# Designing a minibinder for a DsrE family protein

The target is a DsrE family protein from Imperialibacter, possibly one domain of it. Its largely helical site combines a hydrophobic patch with several arginines.

Target sequence: MEHRIVIQVEHYGSGLTARLADMQADLGAANIEVVLHGEAVRALIGDVQLPLVNSIIACQRALRSQQIDPEQLPAGVQVVPSGLAQIVRRQTEGWAYLKL

Starting binder, 93 residues: SNEVVAMAELEFEANGTFIVLFVVLMEDGGYKVYLVVESDNGDSALKEFEYETLDVDALLDSLNFEEFIDDESAEELKENWREQIEEFLRENQ

A model of the two together, with the target as the first chain:
Amino acid sequence: MEHRIVIQVEHYGSGLTARLADMQADLGAANIEVVLHGEAVRALIGDVQLPLVNSIIACQRALRSQQIDPEQLPAGVQVVPSGLAQIVRRQTEGWAYLKL
Amino acid sequence: SNEVVAMAELEFEANGTFIVLFVVLMEDGGYKVYLVVESDNGDSALKEFEYETLDVDALLDSLNFEEFIDDESAEELKENWREQIEEFLRENQ
């Protein structure tokens, strides 16, 4: 049985990647989708080490507000029109929800 | 457990603002409604409502779309979404 978990990340803080890695290790075979919005999308620019989760999603509106060109994002990051809408969608699909 | 039976997801964009409405039919016959508003300037809102029965006109009037987009766009949004929500309700009677 695979658990499905959507994680909302709104604020960029030090140690975010480590916290996600610990959660992935603790959850085992969980399917984890991380949705970054607000200022948290800034964690995706530059030379970054992405957490080892199943899906990393960036909010397009947050990228625009943070003046980030989607082409600056690492390979494997998916962009959606609204991060909050994605989180609602996953919850209606039965995913467990967690906000960091 | 009260599970989701069906869902409509309605999207609209105007004036640099993206608006999404989820209308979710629950197993107990009630509805959950989520309104997501996101603007290009970074402002965002998520509002959640619960209803035992859904009055489409009352719902759309209560969401005050004119706070987020111009009056003409809000009228267009309400016209389009009224039809779609009514169809969703008919399909799930």

All structures and binding changes here are computed, and none has been confirmed by measurement. Each round mutates the running best, initially the starting binder.

## Round 1: L46Q

Problem: Binder L46, on strand 4, rests against target V88. What does L46Q do?

Solution: The variant is predicted to bind worse and is dropped. Glutamine only grazes V88, probably because its polar amide suits valine poorly. Binder V4 also loses target T92, and binder E38 its hydrogen bond to the target's L84 backbone.

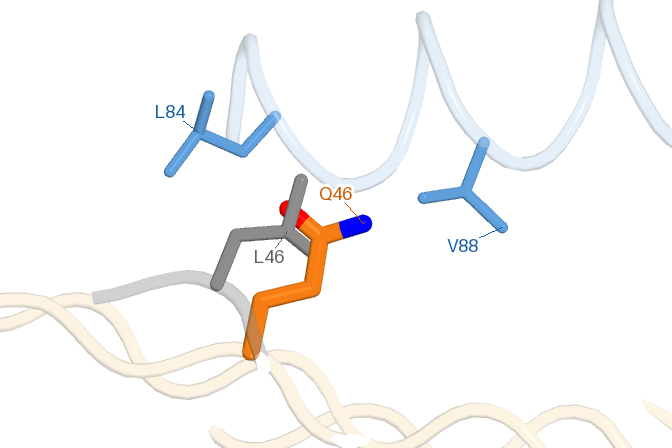
L46Q is shown with the old side chain gray, the new one orange, and target L84 and V88 blue. Only one of the repeated predictions is pictured each time, with dashes for its possible hydrogen bonds; the text counts only contacts that most of the models share.

## Round 2: L46M

Problem: How does L46M fare at that same contact with target V88?

Solution: It is predicted to be harmless, but no gain, so leucine stays. Methionine keeps the contact, suggesting that a flexible hydrophobic chain can stand in.

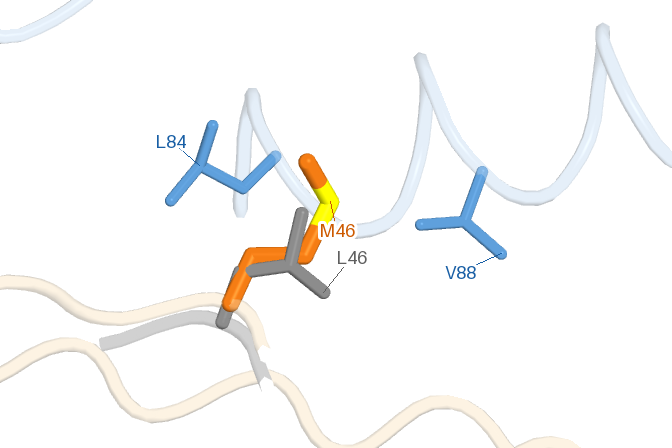
L46M appears beside target L84 and V88.

## Round 3: S44V

Problem: Binder S44, on strand 4, brushes target L84. What follows from S44V?

Solution: The mutation is predicted to impair binding and is discarded. Valine settles against L84, but binder L46 loses target V88, so the new hydrophobic contact may cost a more useful one.

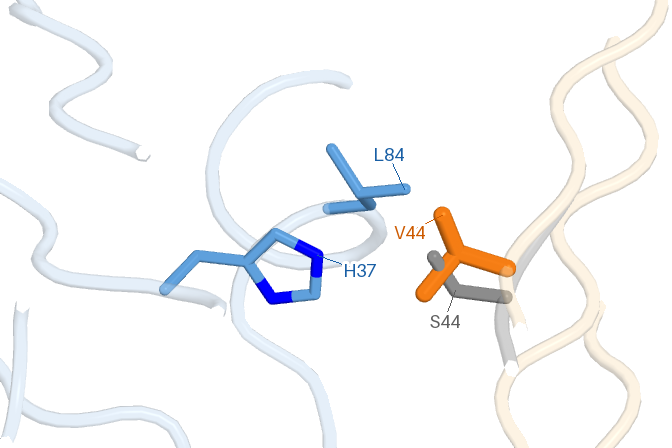
S44V is drawn with target H37 and L84.

## Round 4: E38Q/G42A

Problem: Binder E38, on strand 3, lies against target R61 and S82 and hydrogen-bonds to S82 and the G83 and L84 backbone. Binder G42, on strand 4, skims target S65. How does E38Q/G42A compare?

Solution: The pair is computed to be unfavorable and is set aside. No reliable bound arrangement emerges. Removing the charge beside R61 could be responsible, though alanine may contribute.

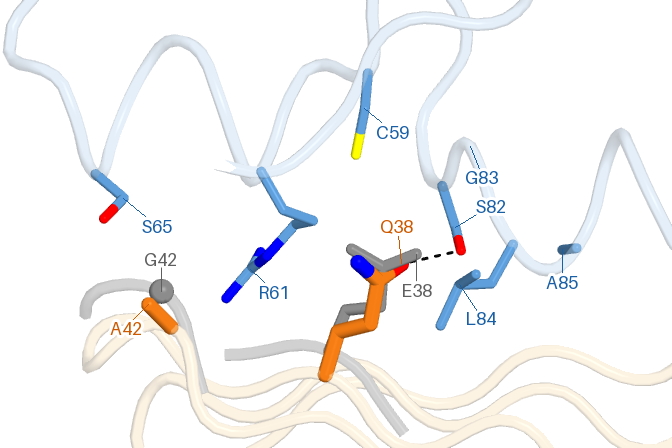
E38Q/G42A appears with target residues including R61, S65 and S82.

## Round 5: N41V/L46Y

Problem: Binder loop residue N41 hardly reaches target S65, while binder L46 meets target V88. What about N41V/L46Y?

Solution: This variant is predicted to bind far worse and is rejected. Its placement is uncertain, so contacts offer no explanation. Tyrosine might crowd the patch, or valine might strain the loop.

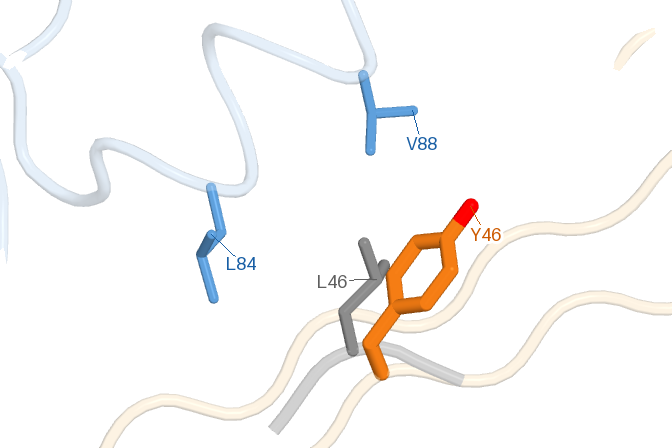
L46Y is shown near target L84 and V88.

## Round 6: E38W

Problem: E38W puts tryptophan where glutamate hydrogen-bonds to target S82, G83 and L84. What happens?

Solution: By the model, binding becomes far less likely, and glutamate stays. The binder cannot be placed reliably. A bulky indole presumably fits poorly and cannot accept those hydrogen bonds.

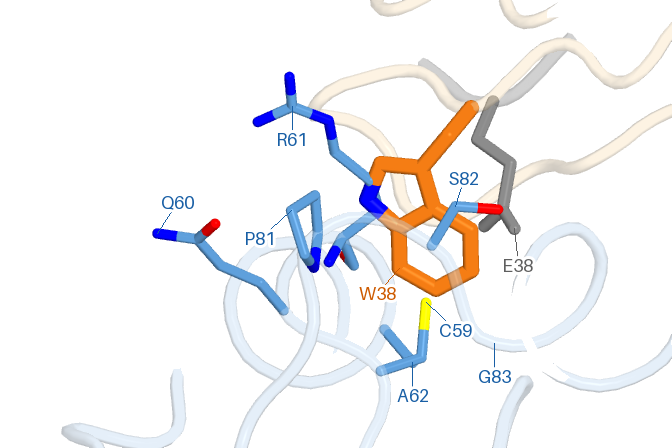
E38W is overlaid on the earlier pose, near target R61, S82 and G83.

## Round 7: F18M/L46M

Problem: Binder F18, on strand 2, contacts target R61, P81 and S82, and binder L46 contacts target V88. What does F18M/L46M change?

Solution: Predicted binding is about the same, so the running best stands. Binder M18 keeps only R61, while M46 reaches both target L84 and V88. The ring seems dispensable, although the two effects could offset each other.

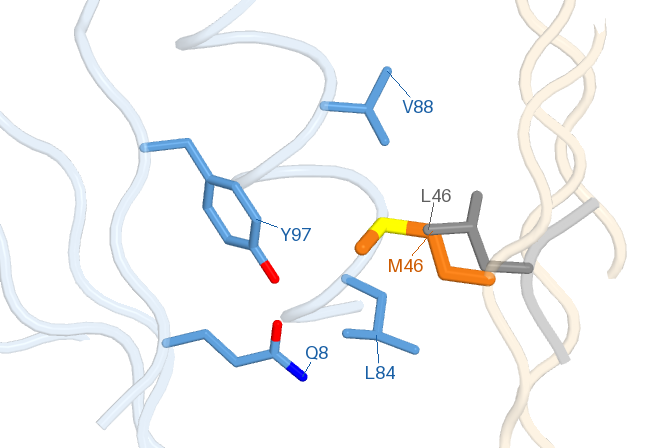
L46M is drawn with target Q8, L84, V88 and Y97.

## Round 8: E38R

Problem: E38R reverses the binder's charge beside target R61 and S82. How does it fare?

Solution: It is predicted to be very harmful and is dropped, with no dependable complex to inspect. Arginine probably repels R61. All the variants at position 38 fit a need for a carboxylate that accepts hydrogen bonds.

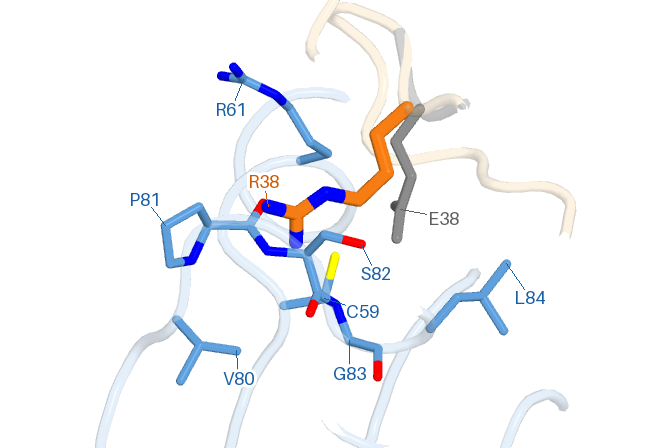
E38R is overlaid on the earlier pose, near target R61, S82, G83 and L84.

## Round 9: F18I

Problem: F18I replaces the ring lying against target R61, P81 and S82. What is the effect?

Solution: The variant is predicted to bind better and becomes the running best. Isoleucine retains only R61, and binder D40 gains a hydrogen bond between its backbone and that of target S65. A smaller side chain may let the binder seat more comfortably.

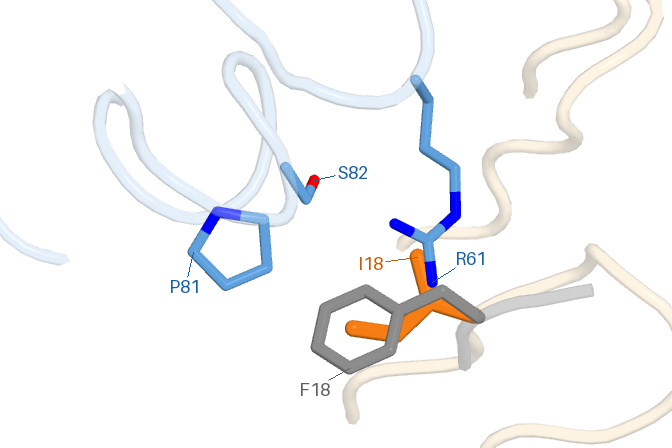
F18I appears with target R61, P81 and S82.

## Round 10: V36A

Problem: Binder V36, on strand 3, sits against target L84 and A85. What does V36A do?

Solution: It is predicted to improve binding and is carried forward. Alanine touches the same residues, so contacts alone do not explain the gain. Less bulk may ease the sheet's fit against the target helix.

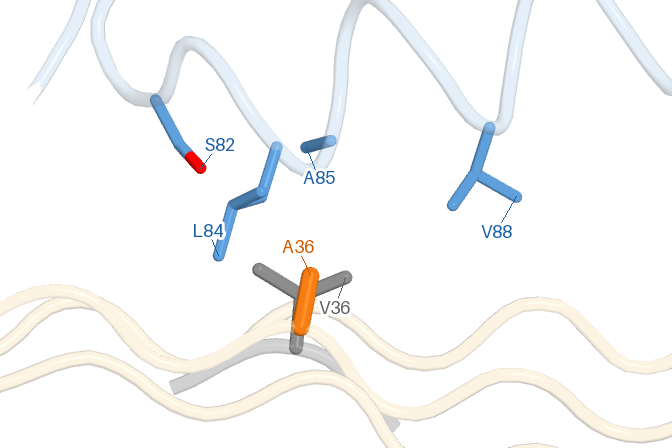
V36A is shown with target S82, L84, A85 and V88.

## Round 11: M7V/E86L

Problem: Binder M7, on strand 1, meets target T92, while binder E86, in helix 2, has no lasting target contact. How does M7V/E86L compare?

Solution: The pair is predicted to be helpful and joins the running best. Valine scarcely reaches T92, and leucine finds no steady partner. The benefit might lie within the binder's fold, but neither mutation can be credited alone.

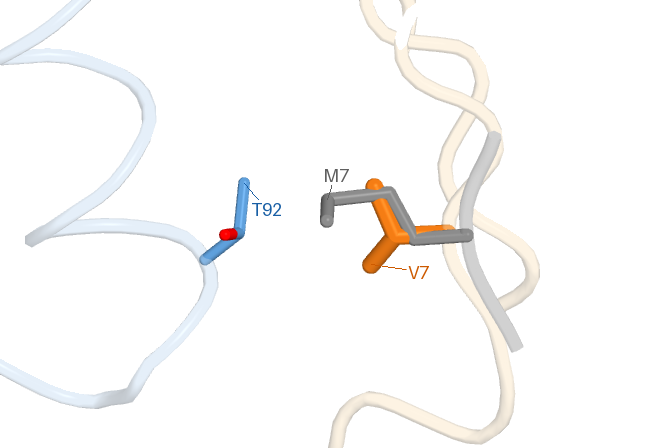
M7V appears beside target T92.

## Round 12: I18E

Problem: Binder I18 leans on target R61. What comes of I18E?

Solution: The mutation is computed to be neutral, so isoleucine remains. Glutamate keeps the contact and adds a salt bridge to R61. Binder E38, meanwhile, picks up target H37 and C59 but loses hydrogen bonds to target S82 and G83, plausibly cancelling the benefit.

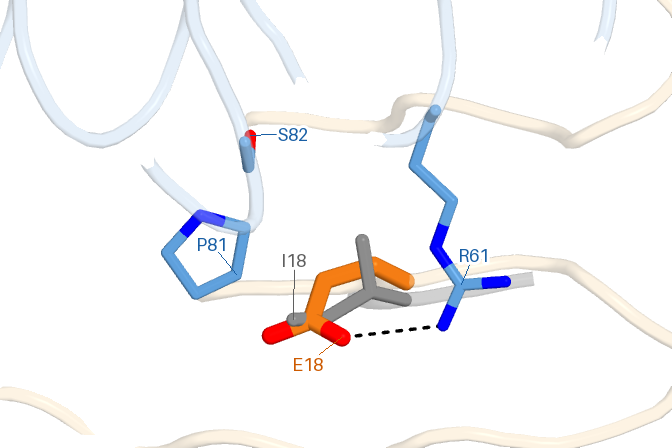
I18E is drawn with target R61, P81 and S82.

## Round 13: F22Y

Problem: Binder F22, on strand 2, nestles among target A85, V88 and R89. What does the hydroxyl of F22Y do?

Solution: The variant is predicted to bind far worse and is discarded. Tyrosine keeps those contacts and even hydrogen-bonds to the A85 backbone. Burying a hydroxyl here may cost more than that bond repays.

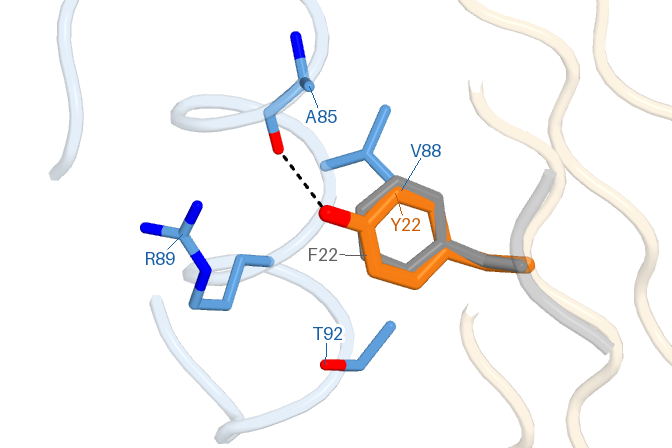
F22Y appears with target A85, V88, R89 and T92.

## Round 14: S44V/L46M

Problem: Binder S44 now grazes target E10 and L84, and binder L46 grazes target L84 and V88. What happens with S44V/L46M?

Solution: The pair is computed to be strongly unfavorable and is rejected. The binder shifts, with V44 meeting target Q8 and L84, and M46 target I87 and Y97. Despite new contacts elsewhere, binder A36 loses target A85, and binder E38 loses target R61 and its S82 hydrogen bond. The shift probably sacrifices more valuable interactions than it creates.

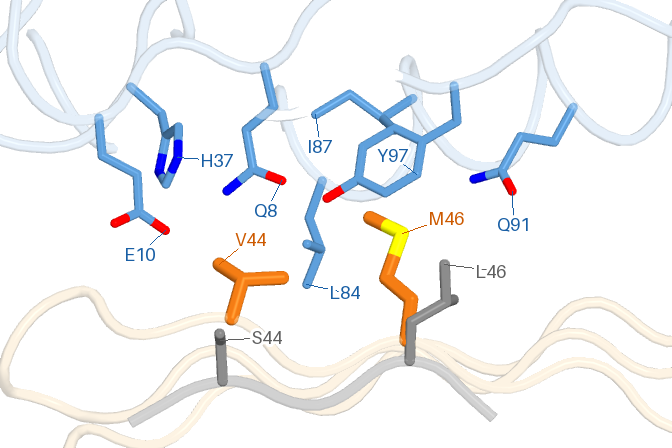
S44V/L46M is shown with the old binder overlaid on the new pose, near target Q8, L84, I87 and Y97.

## Round 15: G16S

Problem: Binder G16, in a loop, lies at the fringe of target R61. Does G16S matter?

Solution: It is predicted to leave binding about level, and glycine stays. Serine is equally peripheral, probably too distant for a useful hydrogen bond.

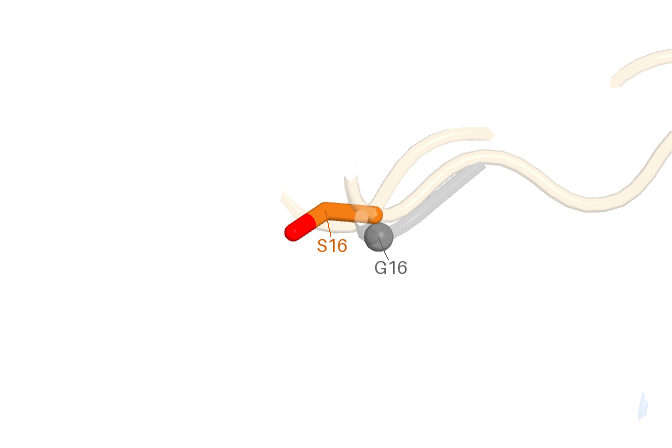
G16S is shown with no target residue near enough to draw.

## Round 16: L46I

Problem: Binder L46 lightly touches target L84 and V88. How does the isomer swap L46I fare?

Solution: The variant is less likely to bind, by the model, and is dropped. Isoleucine only brushes V88. Branching nearer the backbone may deny it the reach of leucine or methionine.

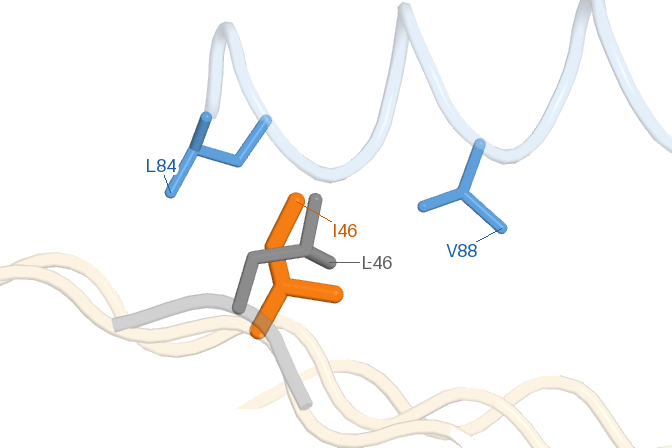
L46I appears beside target L84 and V88.

## Round 17: E9Q/F22V

Problem: Binder E9, on strand 1, forms a salt bridge with target R89, and binder F22 covers target A85, V88 and R89. What does E9Q/F22V do?

Solution: It is predicted to impair binding greatly and is set aside. Glutamine hardly reaches R89, and valine keeps only V88. Lost charge pairing and lost packing may both contribute.

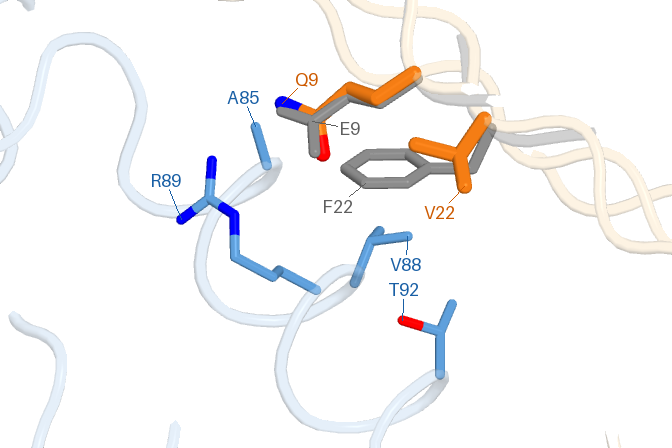
E9Q/F22V is drawn with target A85, V88, R89 and T92.

## Round 18: L63F

Problem: Binder L63, in helix 1, makes no persistent target contact. What follows from L63F?

Solution: Predicted binding is essentially unchanged, so leucine is retained. Phenylalanine also stays off the interface, which likely explains the result.

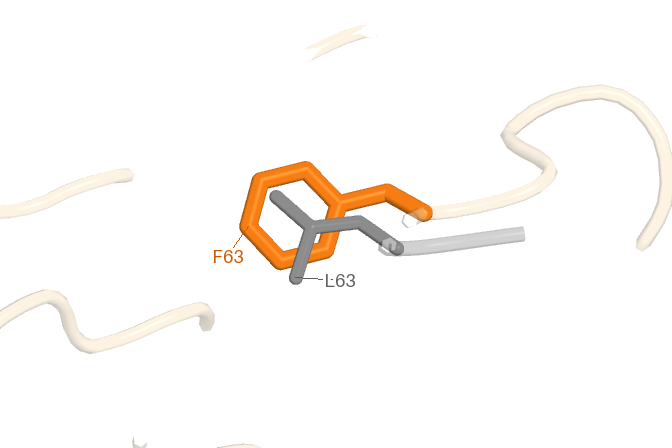
L63F is shown with no target residue within drawing range.

## The final design

The overall best carries M7V/F18I/V36A/E86L and is predicted to bind far better than the start, through a confidently modelled interface.

Final sequence: SNEVVAVAELEFEANGTIIVLFVVLMEDGGYKVYLAVESDNGDSALKEFEYETLDVDALLDSLNFEEFIDDESAEELKENWREQILEFLRENQ

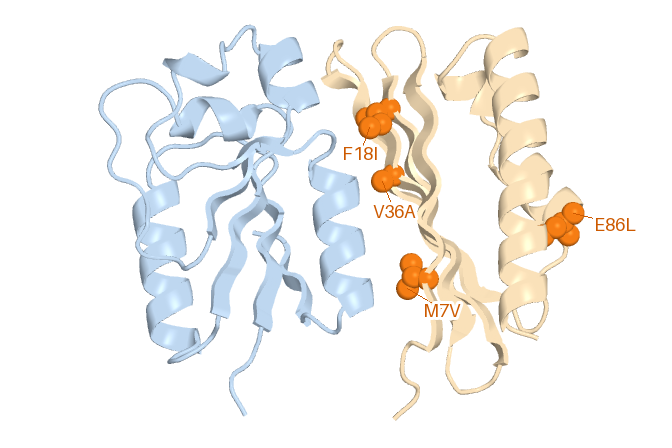
The final complex shows the target pale blue, the binder pale orange and the mutated side chains as orange spheres.

## What this target wants

The predictions favor a sheet with a hydrophobic center and acidic edges. Binder V20, F22, Y34 and A36 together cover target L84, A85 and V88. Position 22 does best with phenylalanine and position 36 with a small alanine, while nearby 46 suits leucine or methionine. At 18, isoleucine or glutamate is preferred to phenylalanine.

Binder E38 appears to be the polar anchor, hydrogen-bonding to target H37, S82 and the G83 and L84 backbone. Binder E9 pairs with target R89, binder E13 with target R61, and binder D40 with target R61 and R64.

The predictions argue against replacing the binder's carboxylate at 38, and against tyrosine at 22, valine at 44, and glutamine or isoleucine at 46. They favor preserving the central fit over adding contacts that disturb it.